Client: The target is a TPR_REGION domain-containing protein: MEERHGRRTKSVDALKKCEHNADVLLAVAKLFWTERKIRKAREWFQRTVKIDPDFGDAWAFFYKFELLHGSQEEQDLVKKKCLQAEPRHGELWQQVSKDVENWRKRTDEILIELAEKLEIPR

The starting design is a 91-residue minibinder: PTQNERSKRMVREILRQLAAIKRRLAGKAEFVAREAEDVAEAIESISAKPGIEDIESLIEMVEYLTGEATLAREILEDLEEVMRDILKREQ

Computed backbone of the complex, before any changes:
Amino acid sequence: MEERHGRRTKSVDALKKCEHNADVLLAVAKLFWTERKIRKAREWFQRTVKIDPDFGDAWAFFYKFELLHGSQEEQDLVKKKCLQAEPRHGELWQQVSKDVENWRKRTDEILIELAEKLEIPR
Amino acid sequence: PTQNERSKRMVREILRQLAAIKRRLAGKAEFVAREAEDVAEAIESISAKPGIEDIESLIEMVEYLTGEATLAREILEDLEEVMRDILKREQ
């Protein structure tokens, strides 16, 4: 029989599933990007994808950011890490990944296509 | 649009982004407070004879909630920088 003495509090794993920290962190990164604070924007993009590697939209914004502001090494690193993460979530990500014409595309092809479509702060 | 109109539009967009982030942080603060109350109740419930797993579970929860509070503070500190930059531009 399952013991219940420790079940009065939620597990950390259950709390993490209820959190949407990645959305907040992405918004912060985009705000610093708008303010042209490139170093801070990069730090917040990095934290965003570290906390939620499954968040495709964050990877796409991060990749677009590095295409515009980063070295070739920084661009390649983001793409490599996104490929390793194989994200599946994100409204924008899923619009590309689940389009009938795109359904067999690899992660890097989805990343590149989405990054081209993204609106960026000017 | 004139240079002044472009500048005002940019400030309004930044303020809208700040407000959206603030609302999300308010939700996070409420969440942390609610879960902290649950931890307090759990501590009171185990006062008689706690097992090691009970104490370890509470420590893990406290560490998680501490991490969430730290993240919120870091976001607010960085946002303060943005607000000060806006204030300088709008003197």
């Amino acid at each position: 029989m399952e013991e219940r003495h420790g079940r009065r509090t939620k597990s950390v794993d259950a709390l993490k599933k209820c959190e949407h920290n990645a959305d907040v962190l992405l918004a912060v990164a985009k705000l610093f990007w708008t303010e042209r604070k490139i170093r801070k924007a990069r730090e917040w993009f990095q934290r965003t994808v570290k906390i939620d590697p499954d968040f495709g939209d964050a990877w796409a914004f991060f990749y677009k950011f590095e295409l515009l502001h980063g070295s070739q090494e920084e661009q390649d690193l983001v793409k490599k890490k996104c490929l390793q993460a194989e994200p599946r979530h994100g409204e924008l990500w899923q619009q590309v990944s689940k389009d009938v014409e795109n359904w067999r595309k690899r992660t890097d092809e989805i990343l590149i296509e989405l990054a081209e479509k993204l609106e960026i702060p000017r | 649009p004139t240079q002044n109109e472009r500048s005002k539009r940019m400030v309004r967009e930044i303020l809208r982004q700040l407000a959206a982030i603030k609302r999300r942080l308010a939700g996070k603060a409420e969440f942390v407070a609610r879960e902290a109350e649950d931890v307090a109740e759990a501590i009171e419930s185990i006062s008689a004879k706690p097992g090691i797993e009970d104490i370890e579970s509470l420590i893990e929860m406290v560490e998680y909630l501490t991490g969430e509070a730290t993240l919120a503070r870091e976001i607010l500190e960085d946002l303060e920088e943005v607000m000060r930059d806006i204030l300088k531009r709008e003197q």

How does it sit?

Consultant: All structures and effects here are computed, from comparisons of predicted interfaces, rather than measured. Two binder helices lie against a largely helical target surface. Binder I14, L18, I21 and V82 gather around target L31. Binder F31, M61 and Y64 cover target L15, while binder L71, I75 and D78 meet target W44. Salt bridges surround these patches, including those from binder E74, D78 and D85 to target R47, K40 and K37, respectively.

Client: What does the first trial, L25K+L71K, do to the binder?

Consultant: It is predicted to bind far worse. Binder L25 only grazes target V24, but L71 rests against target L25 and W44. With the lysines, no reliable placement emerges. Charge on that hydrophobic patch may be costly, though neither replacement is isolated.

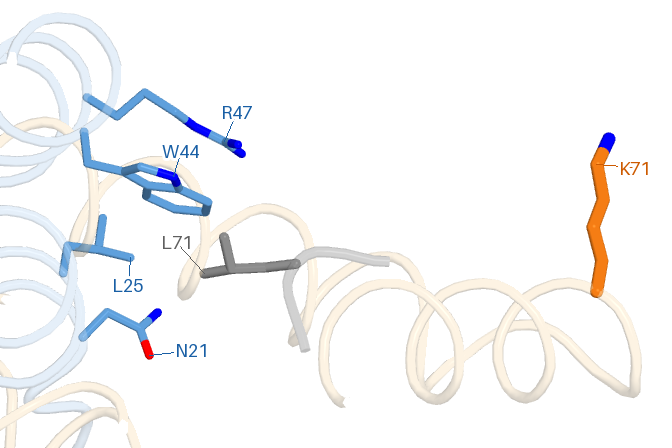
L71K overlaid on the earlier pose, with the old side chain gray, the new one orange, and target N21, L25, W44 and R47 blue. Only one of the repeated predictions is pictured each time, with dashes for its possible hydrogen bonds; only those that persist from model to model count as bonds in the text.

Client: And L25R+S45I?

Consultant: Predicted binding is far worse, and the pose is uncertain. Isoleucine cannot keep the side-chain hydrogen bond from binder S45 to target R8. Both trials also put a positive charge at binder position 25, another possible cause.

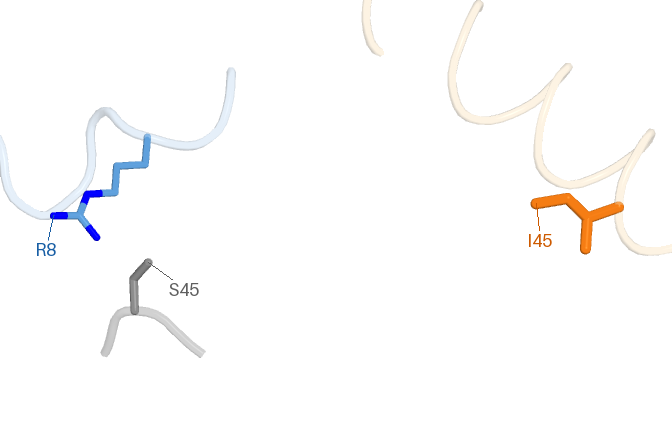
S45I overlaid on the earlier pose, beside target R8.

Client: What about E35M+D85Q?

Consultant: This pair is predicted to bind much worse. It removes the charges that pair binder E35 with target K10 and binder D85 with target K37. Either loss could matter, but there is no dependable pose to inspect.

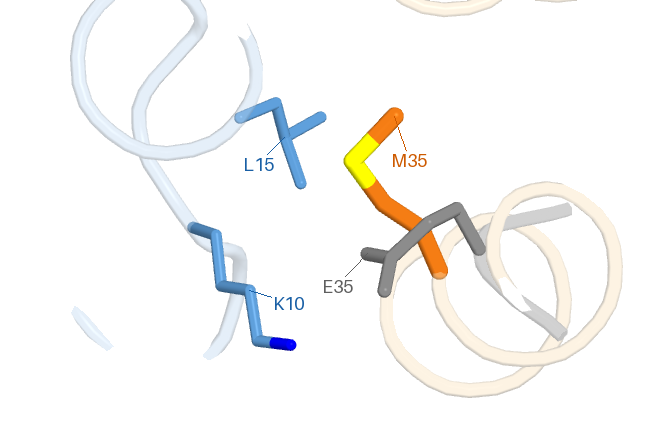
E35M overlaid on the earlier pose, near target K10 and L15.

Client: How does P50E fare?

Consultant: It is predicted to bind better and becomes the current lead. Neither residue makes a consistent target contact, so contacts don't explain the gain. Position 50 lies in the binder's second helix, which removing proline may stabilize.

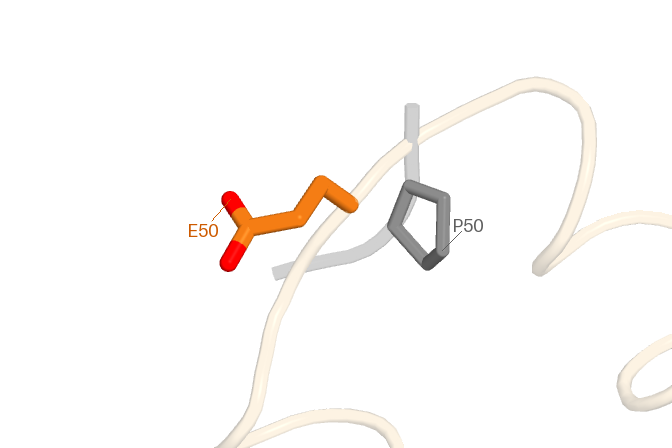
P50E, with no target residue near enough to draw.

Client: What if I14M+L18K is added?

Consultant: The prediction is worse binding. In the current lead, I14 touches target T34 and L18 touches target L31, while the variant cannot be placed with confidence. Lysine may be a poor partner for that leucine, though the methionine could contribute.

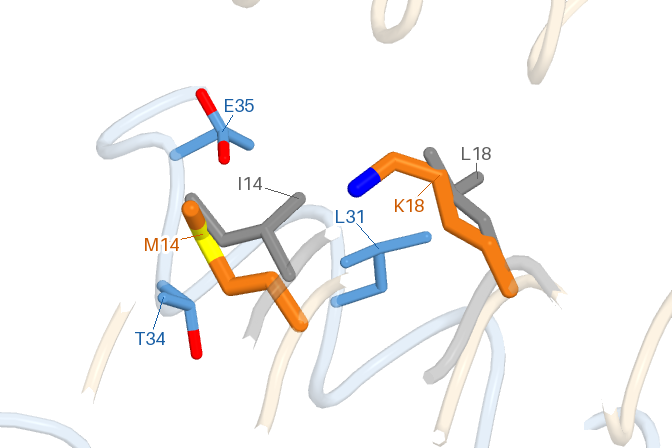
I14M+L18K with target L31, T34 and E35.

Client: And M61V+E81W?

Consultant: That is predicted to bind worse. Binder M61 spans target S11, V12 and L15, whereas the shorter valine reaches only L15. Tryptophan lies against target F32 and K37 but gives up E81's salt bridges to K37 and K40. Either trade could be responsible.

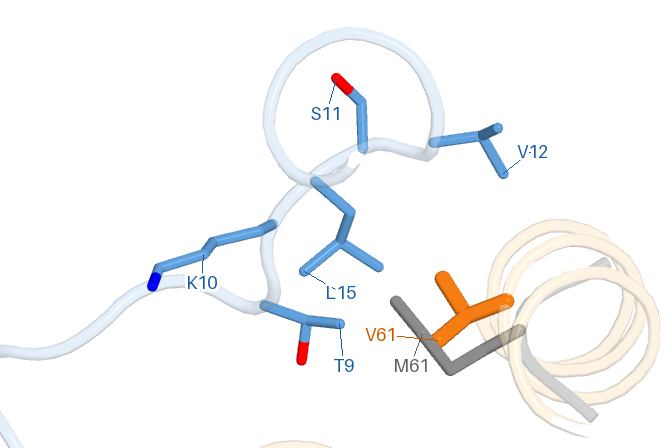
M61V with target T9, K10, S11, V12 and L15.

Client: What does A36I do?

Consultant: Predicted binding is about the same, so it is not kept. Neither alanine nor isoleucine at this first-helix position steadily engages the target, which may be why the extra bulk is tolerated.

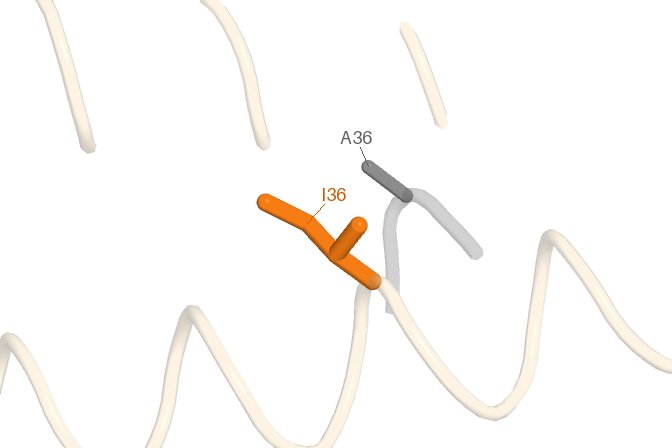
A36I, with no target residue within drawing range.

Client: How about E68D+D78E?

Consultant: It is predicted to bind far worse, with no trustworthy pose. Binder E68 hydrogen-bonds to target N21, while D78 touches target F32, pairs with K40 and hydrogen-bonds to W44. Both charges are preserved, suggesting that reach matters at one or both positions.

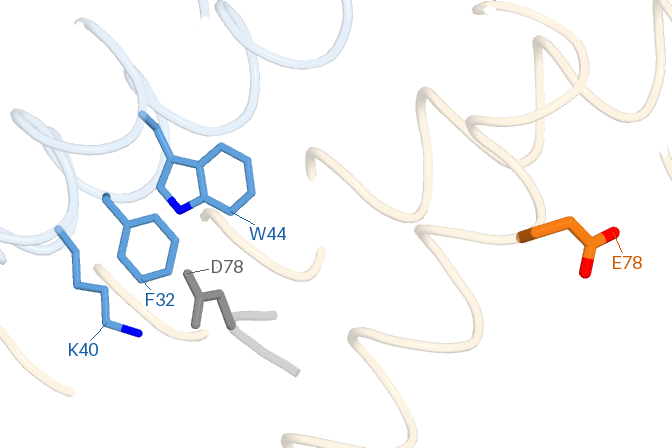
D78E overlaid on the earlier pose, among target F32, K40 and W44.

Client: And E68Q alone?

Consultant: Far worse binding is predicted here too. Binder E68 sits near the negative target E19, so neutralizing it might seem helpful, yet the complex becomes uncertain. The amide apparently cannot stand in for the carboxylate.

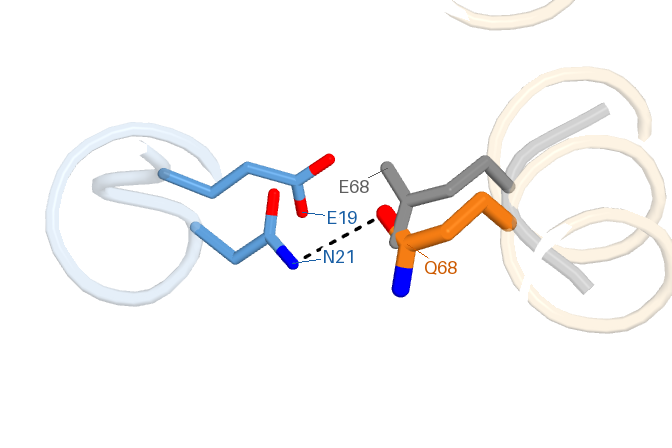
E68Q beside target E19 and N21.

Client: What happens with E35N?

Consultant: Predicted binding is essentially unchanged, and the current lead stays. Asparagine keeps the contact with target L15 but loses the salt bridge to K10. That bridge looks dispensable here, so its loss alone probably doesn't explain E35M+D85Q.

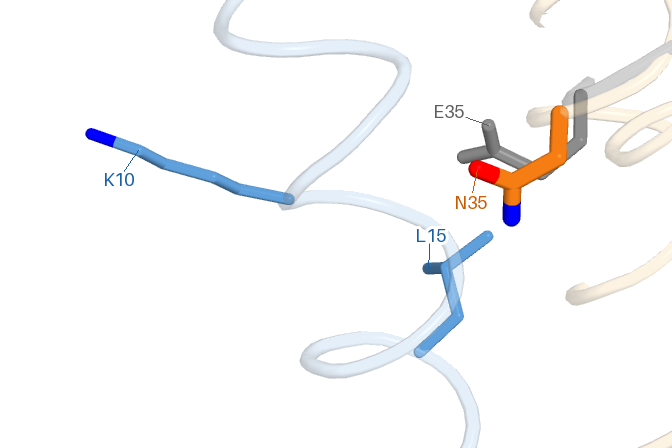
E35N beside target K10 and L15.

Client: What about L71W+R89Y?

Consultant: The variant is predicted to bind much worse and has no reliable placement. Binder L71 fits against target N21, L25 and W44, where tryptophan may be too large. Tyrosine also forfeits R89's salt bridge to target E35, so the cause is unresolved.

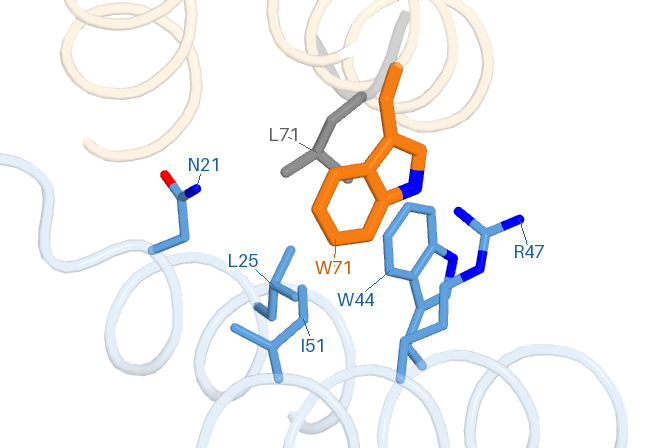
L71W overlaid on the earlier pose, with target N21, L25, W44, R47 and I51.

Client: And reversing a charge with E68K?

Consultant: That is predicted to bind far worse. Lysine could in principle attract target E19, but no convincing pose appears. As with glutamine, the result suggests a need for glutamate itself, perhaps involving its hydrogen bond to target N21.

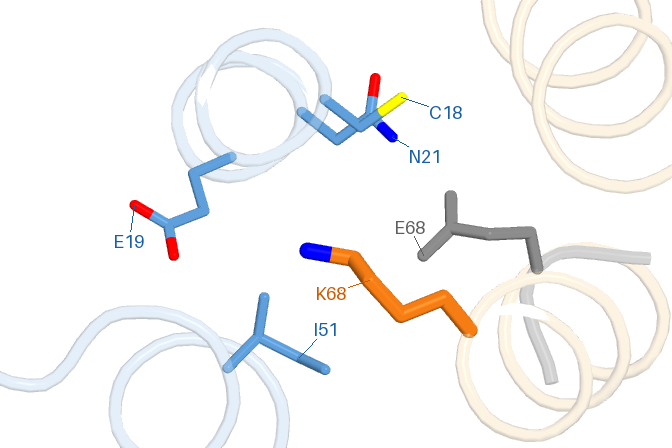
E68K with target C18, E19, N21 and I51.

Client: How does E60T+Y64L compare?

Consultant: Binding is predicted to be worse. Binder Y64 covers target V12, L15 and K16, while leucine retains only L15. E60 rests on target V12, while threonine merely brushes V12 and K16. Thinner coverage of this helix is a plausible cause.

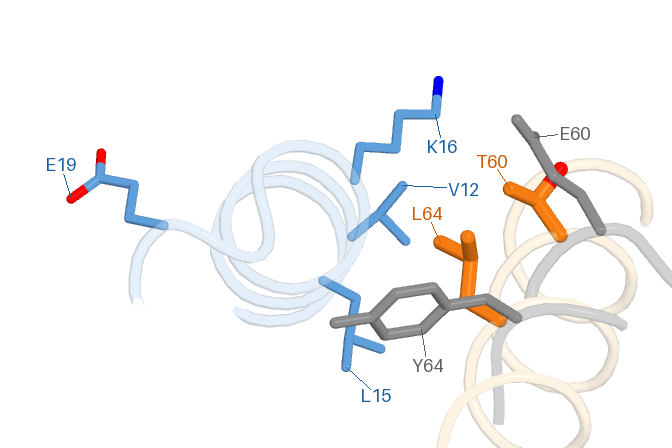
E60T+Y64L with target V12, L15, K16 and E19.

Client: What comes of I21M+D38E?

Consultant: It is predicted to bind far better, and both replacements join P50E in the current lead. Binder position 21 moves from target A27 and V28 to N21. Where D38 hardly reached target K10, the longer glutamate forms a salt bridge with R8.

The whole pose shifts: binder R6, S7 and M10 now meet target R122, E35 and K30, respectively, while binder Q17 and L18 leave target L31. The gain may come from this rearrangement, and neither replacement can be credited alone.

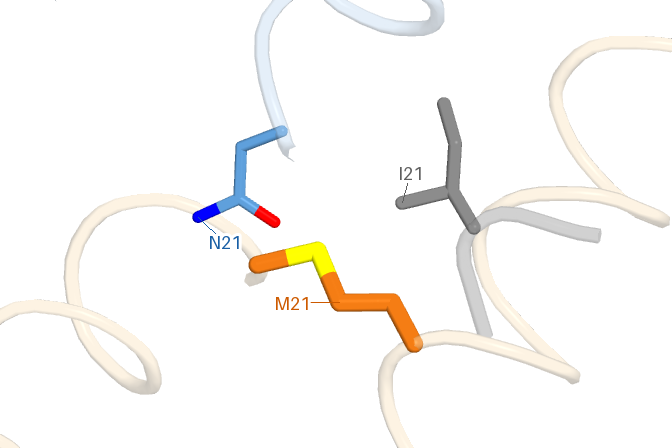
I21M near target N21, with the old binder overlaid on the new pose.

Client: What does E68K do in this background?

Consultant: Again it is predicted to bind far worse, leaving the pose unclear. In the current lead, binder E68 remains near target E19 but lacks the hydrogen bond to N21. That bond therefore cannot be the whole story, and the contacts don't explain this sensitivity.

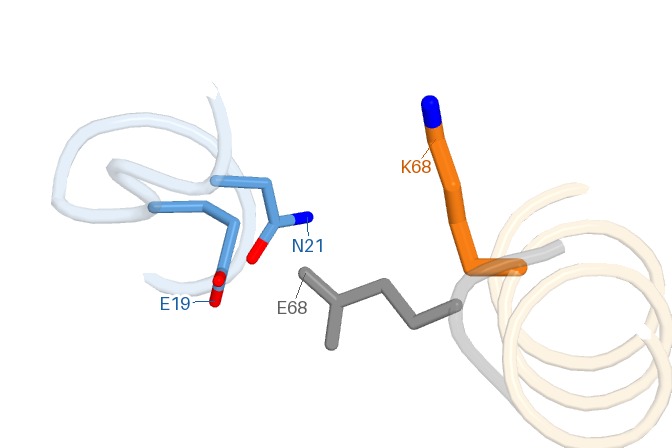
E68K overlaid on the earlier pose, near target E19 and N21.

Client: And E50D?

Consultant: Much worse binding is predicted. Binder E50 now touches target M1, whereas aspartate holds no steady contact. The pose shifts, restoring binder L18 against target L31 and undoing those new contacts of binder R6, S7 and M10. Glutamate's greater reach or helix preference may support the newer arrangement.

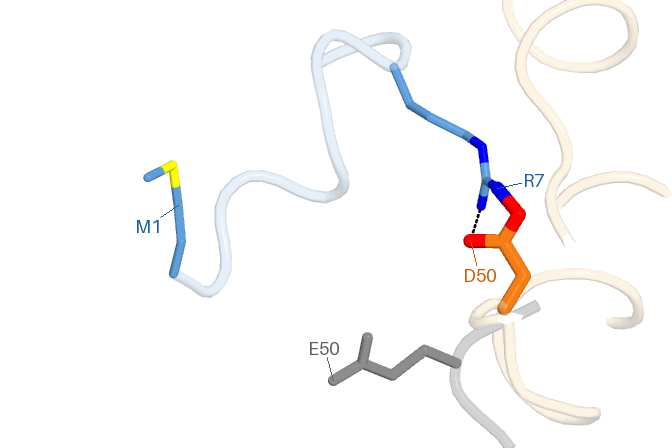
E50D with target M1 and R7.

Client: What about D54R+D78R?

Consultant: It is predicted to bind about as well and is not carried forward. Binder D54 skims target R4 and R8, and arginine puts a like charge near R8. Binder R78 still lies against target F32 and W44 but loses the K40 salt bridge and W44 hydrogen bond. Those polar links seem dispensable in this pose, though the replacements could offset each other.

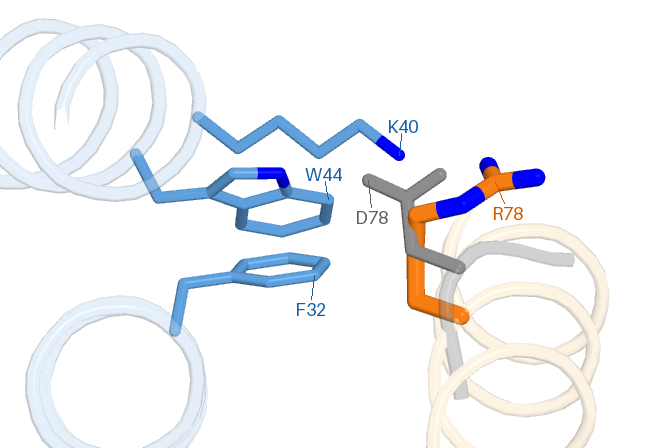
D78R with target F32, K40 and W44.

Client: How does R6I fare?

Consultant: It is predicted to bind better and is kept. Binder R6 touches target R122 and hydrogen-bonds to its backbone; isoleucine keeps the contact without the bond. Removing a positive charge beside another arginine may help. Elsewhere, binder E35 gains a salt bridge to target R7.

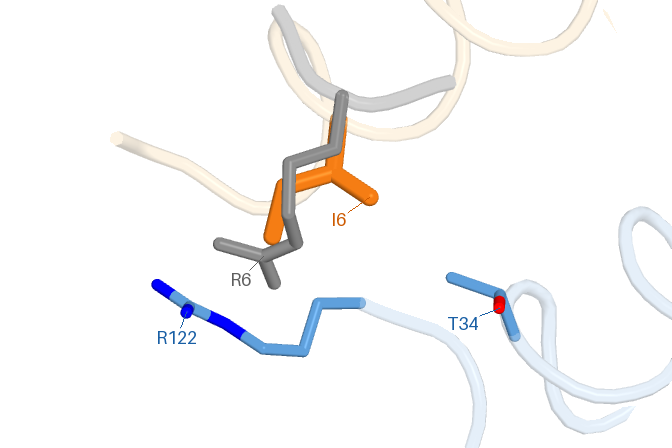
R6I with target T34 and R122.

Client: Which design is best overall?

Consultant: The one carrying R6I+I21M+D38E+P50E, which has a confidently modelled interface and is predicted to bind far better than the start: PTQNEISKRMVREILRQLAAMKRRLAGKAEFVAREAEEVAEAIESISAKEGIEDIESLIEMVEYLTGEATLAREILEDLEEVMRDILKREQ

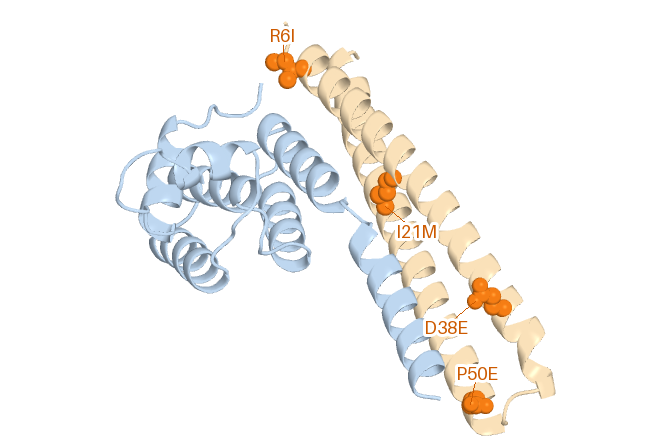
The final complex, with the target pale blue, the binder pale orange and the side chains changed from the start as orange spheres.

Client: So what does this target want from a binder?

Consultant: The predictions favor broad hydrophobic coverage: binder M10, I14 and V82 around target L31, long or aromatic side chains at M61 and Y64 over target L15, and aliphatic L71 and I75 against target W44. They also favor isoleucine at binder position 6 beside target R122, and M21 together with E38, which finally meet target N21 and R7.

Glutamate is preferred at binder positions 50 and 68, whereas the salt bridges from positions 35 and 78 appear more negotiable. The clearest things to avoid are shortening binder E50 and neutralizing or reversing E68. Paired trials argue more tentatively against shrinking binder M61 or Y64, enlarging L71, or placing positive charges at positions 18, 25 and 71.